The target was an adenine-specific methyltransferase from Fimbriiglobus ruber. Its site was a largely nonpolar surface formed by two helices and neighboring strands, bordered by loops bearing charged and polar side chains.

Target sequence: MGEPAYHQFLTSALGAAVTHLRPGGAFYVWHADLHGLTVRAACGDAGLTVRQCLVWVKPGLVLGRQDYHWRHEPCLYGWADGAAHTWLGDRSQTTVLEFGKPAKNADHPTMKPVDLFAYLIATRAPRVGPSLTRSAGPGPL

The binder was an 81-residue, three-helix miniprotein.

Starting sequence: MEPFKLSEEDRKLLEELIEEFREAFFKFLKEGKIDEAKELMEEKYVEMEERMSSEELEDIYAMMLLNSSIEVYREFEEENR

This is the structural model for those sequences.
């Protein structure tokens, strides 16, 4: 399959995800570096405004046939219109995420560490109290 | 006020659910069942409120679903060159 098919797939995947994105809710769209143009275009087609590009620096090299071994993955970041977005990070947060421990033969070698996603949510989630409000907003249904 | 913390039990649950999704999604793609793969993605988003015990876990799960959809589709394309 070619790049047009990938763009069409991305539009579908983002379309499904967007229906569950709350107003002001943050989105994080990970992609392989070489697909960056296509992923940004799909974000625009889905109505997502990309605000920053984050870079995850992986704990170990990704072996391959490239001159420079891959060691990073980009992530497109923004938030949905319709409400104020929430930021709970401090002033030390940067676009460069050095996260994870080196691992050999991890239980899920093709999956990003769950703690990476938990870290990102911690910069957005209110402390314990406001989780009671998740039932207040209308669901996509 | 304490920050969100991910228990080991929740970590394993998320990993298991996402691995299940990744396997099913890849199988649909490999069989040429693109519409079924898309429906699976939508199904998982709808089900997450019932399957997750907190809003924070839902948000983590939703992020992992989108990331996994993108990664698995890319893996499928690379295998079918």
């Amino acid at each position: 399959m070619g790049e047009p098919a990938y763009h069409q797939f991305l539009t579908s995947a983002l379309g499904a995800a967007v229906t569950h994105l709350r107003p002001g809710g943050a989105f994080y769209v990970w992609h392989a570096d070489l697909h960056g143009l296509t992923v940004r275009a799909a974000c625009g087609d889905a109505g997502l405004t990309v605000r920053q590009c984050l870079v995850w620096v992986k704990p170990g090299l990704v072996l391959g046939r490239q001159d420079y071994h891959w060691r990073h993955e980009p992530c497109l970041y923004g938030w949905a219109d319709g409400a104020a977005h929430t930021w709970l990070g401090d002033r030390s947060q940067t676009t460069v995420l050095e996260f994870g421990k080196p691992a050999k033969n991890a239980d899920h070698p093709t999956m990003k560490p769950v703690d990476l996603f938990a870290y990102l949510i911690a910069t957005r989630a209110p402390r314990v109290g406001p989780s009671l409000t998740r039932s207040a907003g209308p669901g996509p249904l | 006020m304490e920050p969100f913390k991910l228990s080991e039990e929740d970590r394993k649950l998320l990993e298991e659910l996402i691995e299940e999704f990744r396997e099913a999604f890849f199988k649909f793609l490999k069989e040429g069942k693109i519409d079924e793969a898309k429906e699976l993605m939508e199904e998982k988003y709808v089900e997450m409120e019932e399957r997750m015990s907190s809003e924070e876990l839902e948000d983590i799960y939703a992020m992992m679903l989108l990331n996994s959809s993108i990664e698995v589709y890319r893996e499928f394309e690379e295998e079918n060159r």

All structures and binding outcomes here were estimated by computation, and none was measured. Edited residues belong to the binder, and their contact partners to the target.

The first variant combined D59L, I60E, I70Y and Y73F in helix 3. D59 had touched target I121; I60, target F117, A118 and I121; I70, target L10; and Y73, target Y6 and F9. Predicted affinity decreased sharply. The binder shifted, and Y70 hydrogen-bonded to target A32 and E73. Placing charged E60 against a nonpolar patch was plausibly costly.

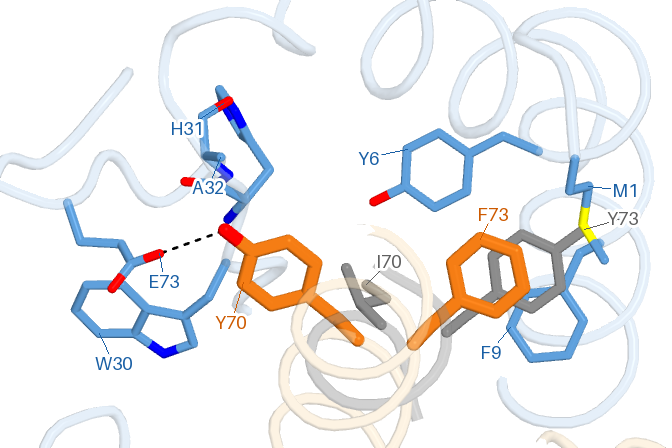
I70Y and Y73F near target Y6, F9, A32 and E73, with old side chains gray, new ones orange and target residues blue. Only one of the repeated predictions is pictured each time, with dashes for its possible hydrogen bonds; the discussion ignores those that don't recur across predictions.

E15L, D59E and N67Y altered residues touching, respectively, target H108, M111 and V114; I121; and W30, K112 and F117. The calculation disfavored them. Y67 hydrogen-bonded to target E73 instead of K112, and binder E71 lost its salt bridge to K112, suggesting that the ring was too bulky.

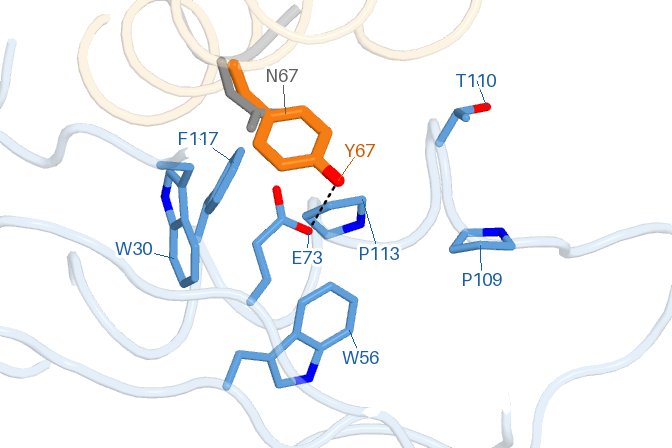
N67Y beside target W30, E73, P113 and F117.

L6I, E15L and E19P changed the N-terminal loop and helix 1, where L6 had met target V114 and A118, and both glutamates had met H108. Predicted affinity increased, and the edits were carried forward. I6 retained A118, L15 contacted D107 and V114, and P19 met M111. Removing two acids may have eased the approach to target D107, which gained a salt bridge with binder R11.

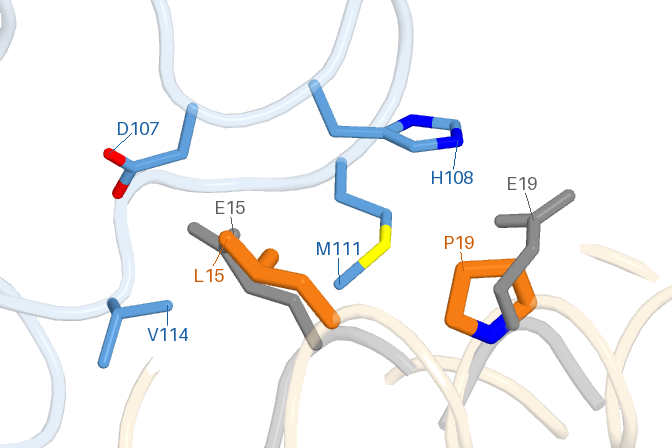
E15L and E19P near target D107, H108, M111 and V114.

P3E, E58I and Y73Q replaced a proline against target A118 and Y119, a glutamate paired with R134, and a ring against Y6 and F9. This variant was expected to be a weaker binder. Q73 hydrogen-bonded to the F9 backbone, but E3 disengaged, the salt bridge disappeared, and binder F4 lost its backbone hydrogen bond to A118. Proline had perhaps braced the loop.

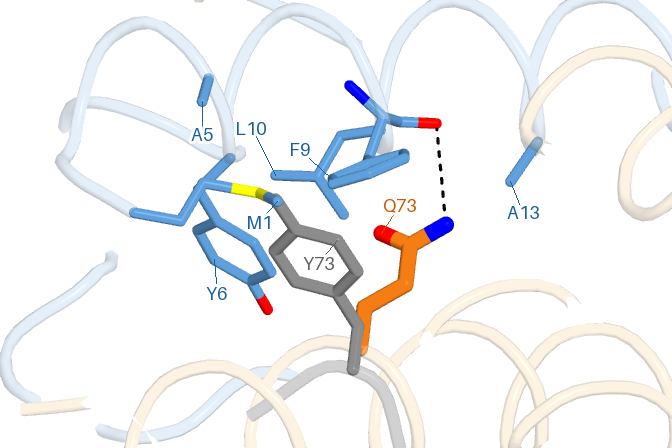
Y73Q beside target Y6 and F9.

K38L and R74E replaced a helix 2 lysine touching target S12 and a helix 3 arginine grazing Y6 and H35. The pair was predicted to boost binding and was kept. L38 added nonpolar contacts with F9 and A13, while E74 hydrogen-bonded to Y6 and the A32 backbone. Binder E42 also gained a hydrogen bond to target H20. Either edit could have been responsible.

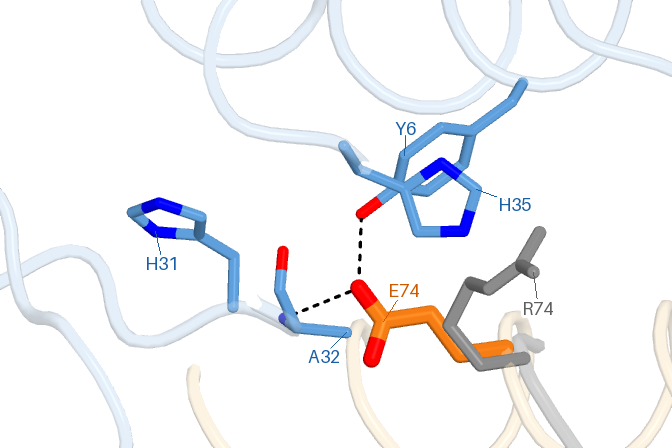
R74E among target Y6, H31, A32 and H35.

L15N, E55T and E74Y followed. L15 had rested on target D107 and M111, E55 had brushed R134, and E74 had bonded to Y6 and A32. Predicted affinity was essentially unchanged, and the edits were not retained. Y74 lacked the glutamate's hydrogen bonds, but new ones from N15 to D107 and H108 may have compensated.

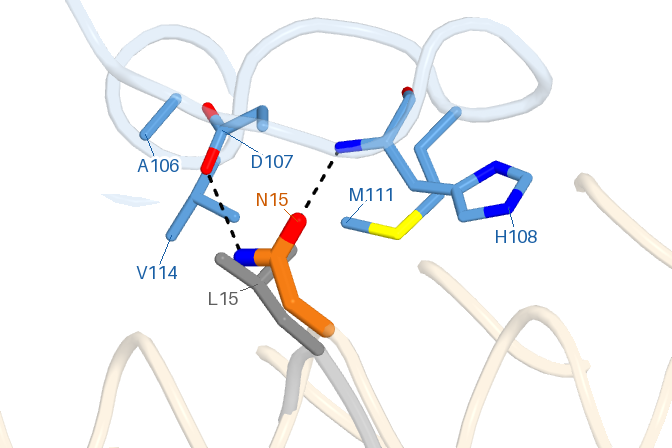
L15N near target D107, H108 and M111.

Among E16K, E49K, D59A and N67S, only the latter two changed steady contact residues: D59 had met target I121 and P140, and N67 had met W30, K112 and F117. The calculation favored this variant, which became the best design so far. A59 kept both partners, and S67 still touched the rings and hydrogen-bonded to K112. Removing a charge beside nonpolar residues probably helped, although the lysines could have acted at a distance.

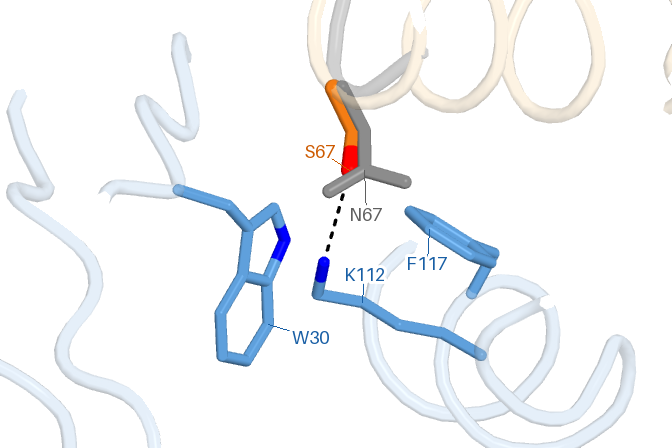
N67S beside target W30, K112 and F117.

F4M, Y45W, M63A and E77N came together. F4 had touched target A118 and I121; Y45, target A17, H20 and L141; and E77, target M1. M63 had nestled among Y28, F117, L120, I121, P140 and L141. Predicted affinity decreased. A63 reached only F117, probably leaving a hydrophobic hollow unfilled.

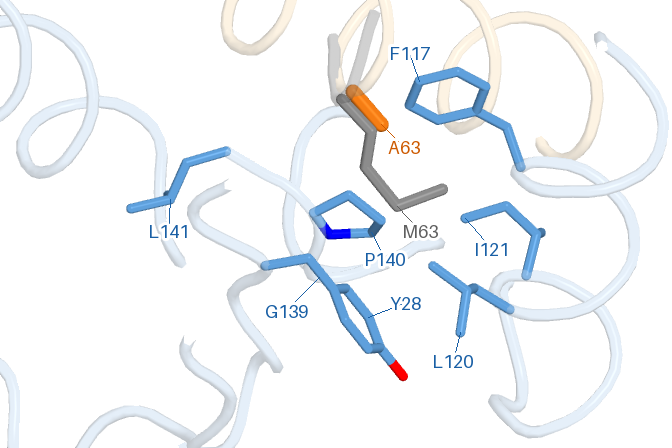
M63A among target Y28, F117, L120, I121, P140 and L141.

R11E, L14Q, I70S and E77D altered an arginine bridging target D107 and D115, a leucine grazing V114, an isoleucine against L10 and H31, and a glutamate against target M1. They were predicted to diminish binding greatly. The binder could not be placed reliably, so new contacts were unknown, although repulsion between E11 and the aspartates was plausible.

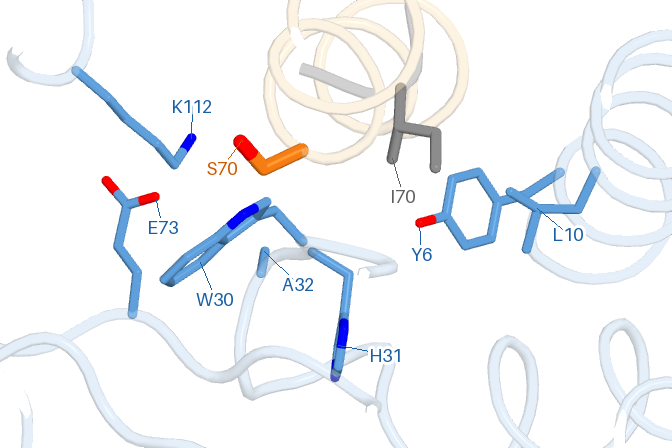
I70S laid onto the earlier design's pose, near target L10, W30 and H31.

E2Y and M64E changed residues that had skimmed target A122 and rested on F117, respectively. A weaker binder was expected. Y2 reached L88, G89 and R127, but binder P3 lost contacts and F4 lost its backbone hydrogen bond. Both the loop rearrangement and the new charge against F117 may have hurt.

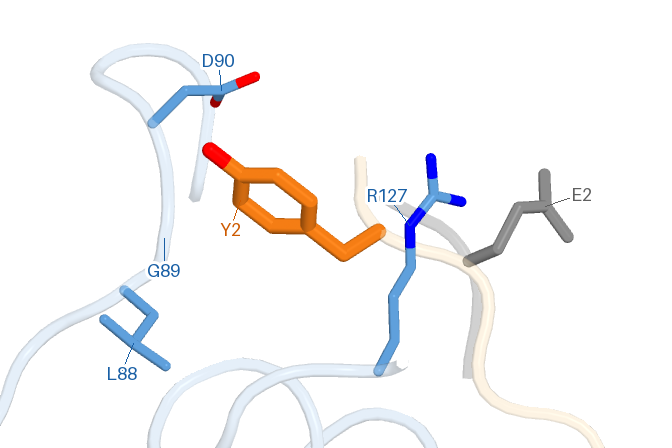
E2Y near target L88, G89 and R127.

E42K and S54N replaced the glutamate bonded to target H20 and a serine without a steady partner. The calculation showed no clear preference, and the best design so far stood. K42 touched A16, and binder S67 lost its bond to target K112, suggesting that neither hydrogen bond was essential.

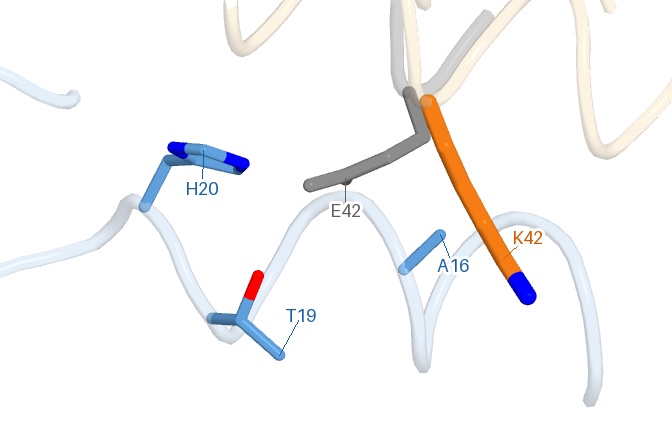
E42K beside target A16, T19 and H20.

I6L, Y45M and A59R affected contacts with target A118; A17, H20 and L141; and I121 and P140, respectively. Predicted affinity decreased. L6 added V114, but M45 lost L141, R59 lost P140, and binder M1 shed contacts. Arginine may have been too large and polar for its niche.

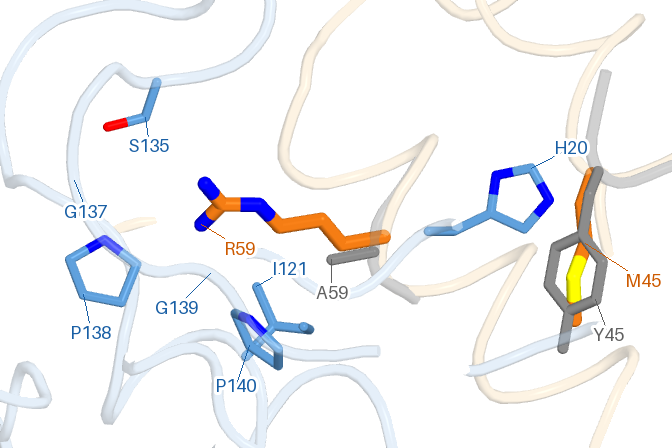
A59R and Y45M near target H20, I121 and P140.

E2K, I70M and E74N changed residues lying near target A122, against L10 and H31, and bonded to Y6 and A32, respectively. The calculation disfavored them. M70 added V29 and V39, but N74 merely touched Y6, and binder F4 lost its backbone hydrogen bond. Those losses apparently outweighed the extra packing.

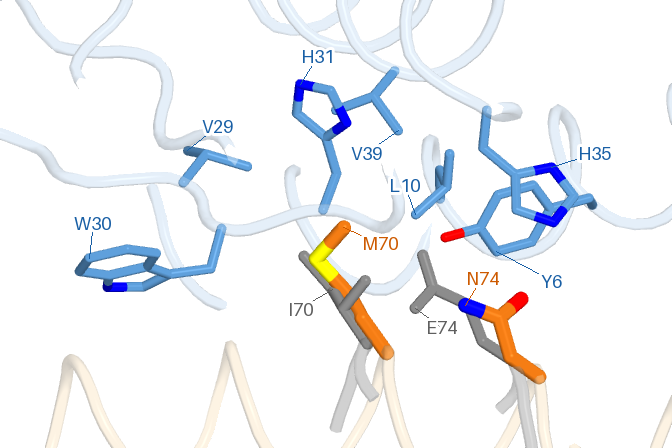
I70M and E74N among target Y6, L10, V29, H31 and V39.

P3E, L15E and E74L replaced the proline against target F99, A118 and Y119, the leucine against D107 and M111, and the glutamate bonded to Y6 and A32. They were predicted to diminish binding. E3 had no steady partner, L74 made no hydrogen bonds, and binder F4 again lost its backbone bond. Binder R11 parted from D107, perhaps because E15 repelled that aspartate.

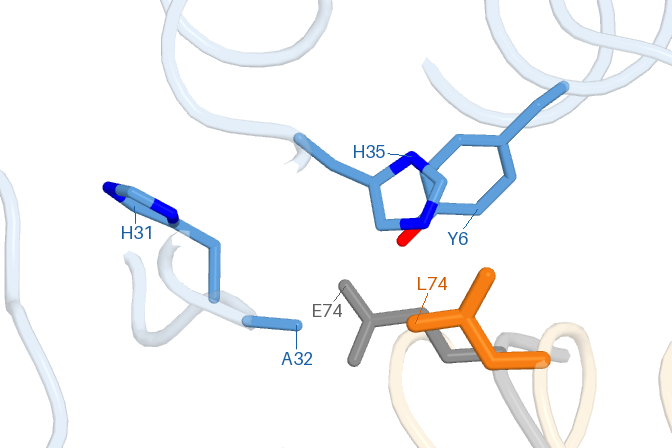
E74L beside target Y6, H31, A32 and H35.

E2N, L14Q and A59D altered light contacts with target A122 and V114 and a firmer one with I121 and P140. Predicted affinity decreased steeply. The binder moved, D59 paired with target R22, and binder M1 lost contacts. Aspartate had occupied position 59 earlier without this shift, so it seemed an incomplete explanation.

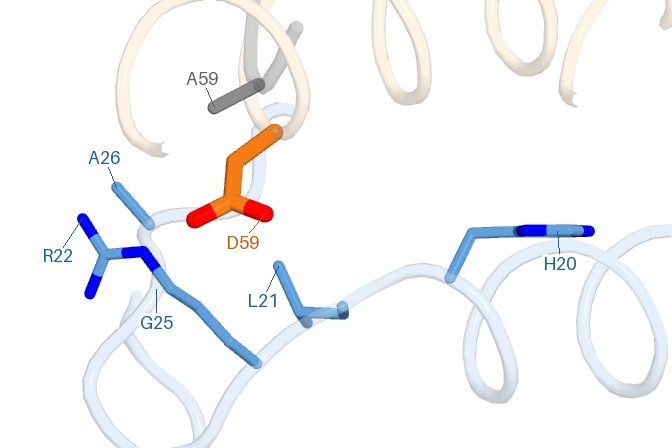
A59D near target L21 and R22, with the old binder laid onto the new pose.

L15E, P19E, A59L and E74M were combined. L15 and P19 had shared target M111, A59 had met I121 and P140, and E74 had bonded to Y6 and A32. This variant was expected to be a weaker binder. E19 hydrogen-bonded to H108, but L59 lost P140, M74 lacked the glutamate's bonds, and binder R11 again lost D107, consistent with acids being unwelcome there.

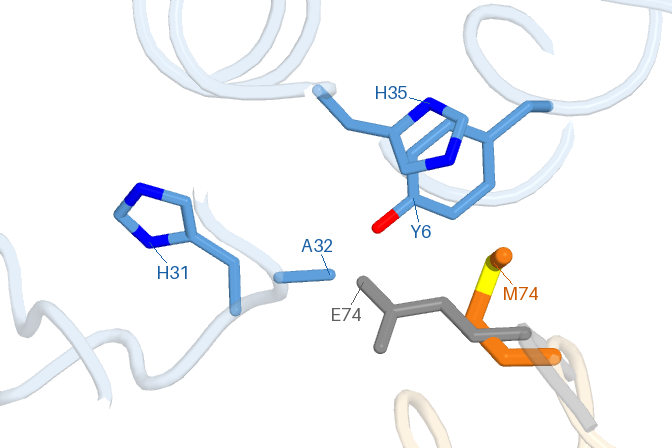
E74M among target Y6, H31, A32 and H35.

The best design overall carried L6I, E15L, E16K, E19P, K38L, E49K, D59A, N67S and R74E. It was expected to be a much stronger binder than the start, with a confidently predicted interface.

Final sequence: MEPFKISEEDRKLLLKLIPEFREAFFKFLKEGKIDEALELMEEKYVEMKERMSSEELEAIYAMMLLSSSIEVYEEFEEENR

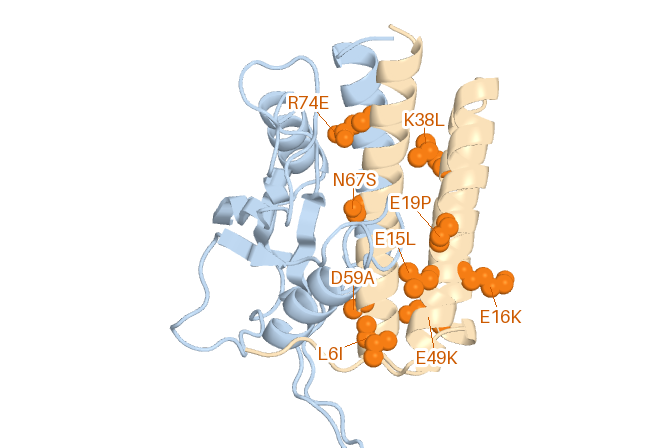
The final complex, with the target pale blue, the binder pale orange and side chains differing from the start as orange spheres.

Because edits came in groups, individual preferences remained inferences. The predictions favored a nonpolar face on binder helix 3: I60, M63 and M64 around target F117, I70 against L10, and small A59 beside P140. Around it, they favored binder L38 and Y73 against target F9, Y45 near H20, compact S67 beside W30, and hydrogen-bonding E74 near Y6, although tyrosine was tolerated at 74 in one combination. They also favored binder R11 between target D107 and D115, and a P3-containing loop holding the F4 backbone against target A118. They disfavored combinations with acids at binder positions 3, 11, 15, 19, 60 or 64, charge or bulk at 59, a large ring at 67, or shortened side chains at 63 or 70.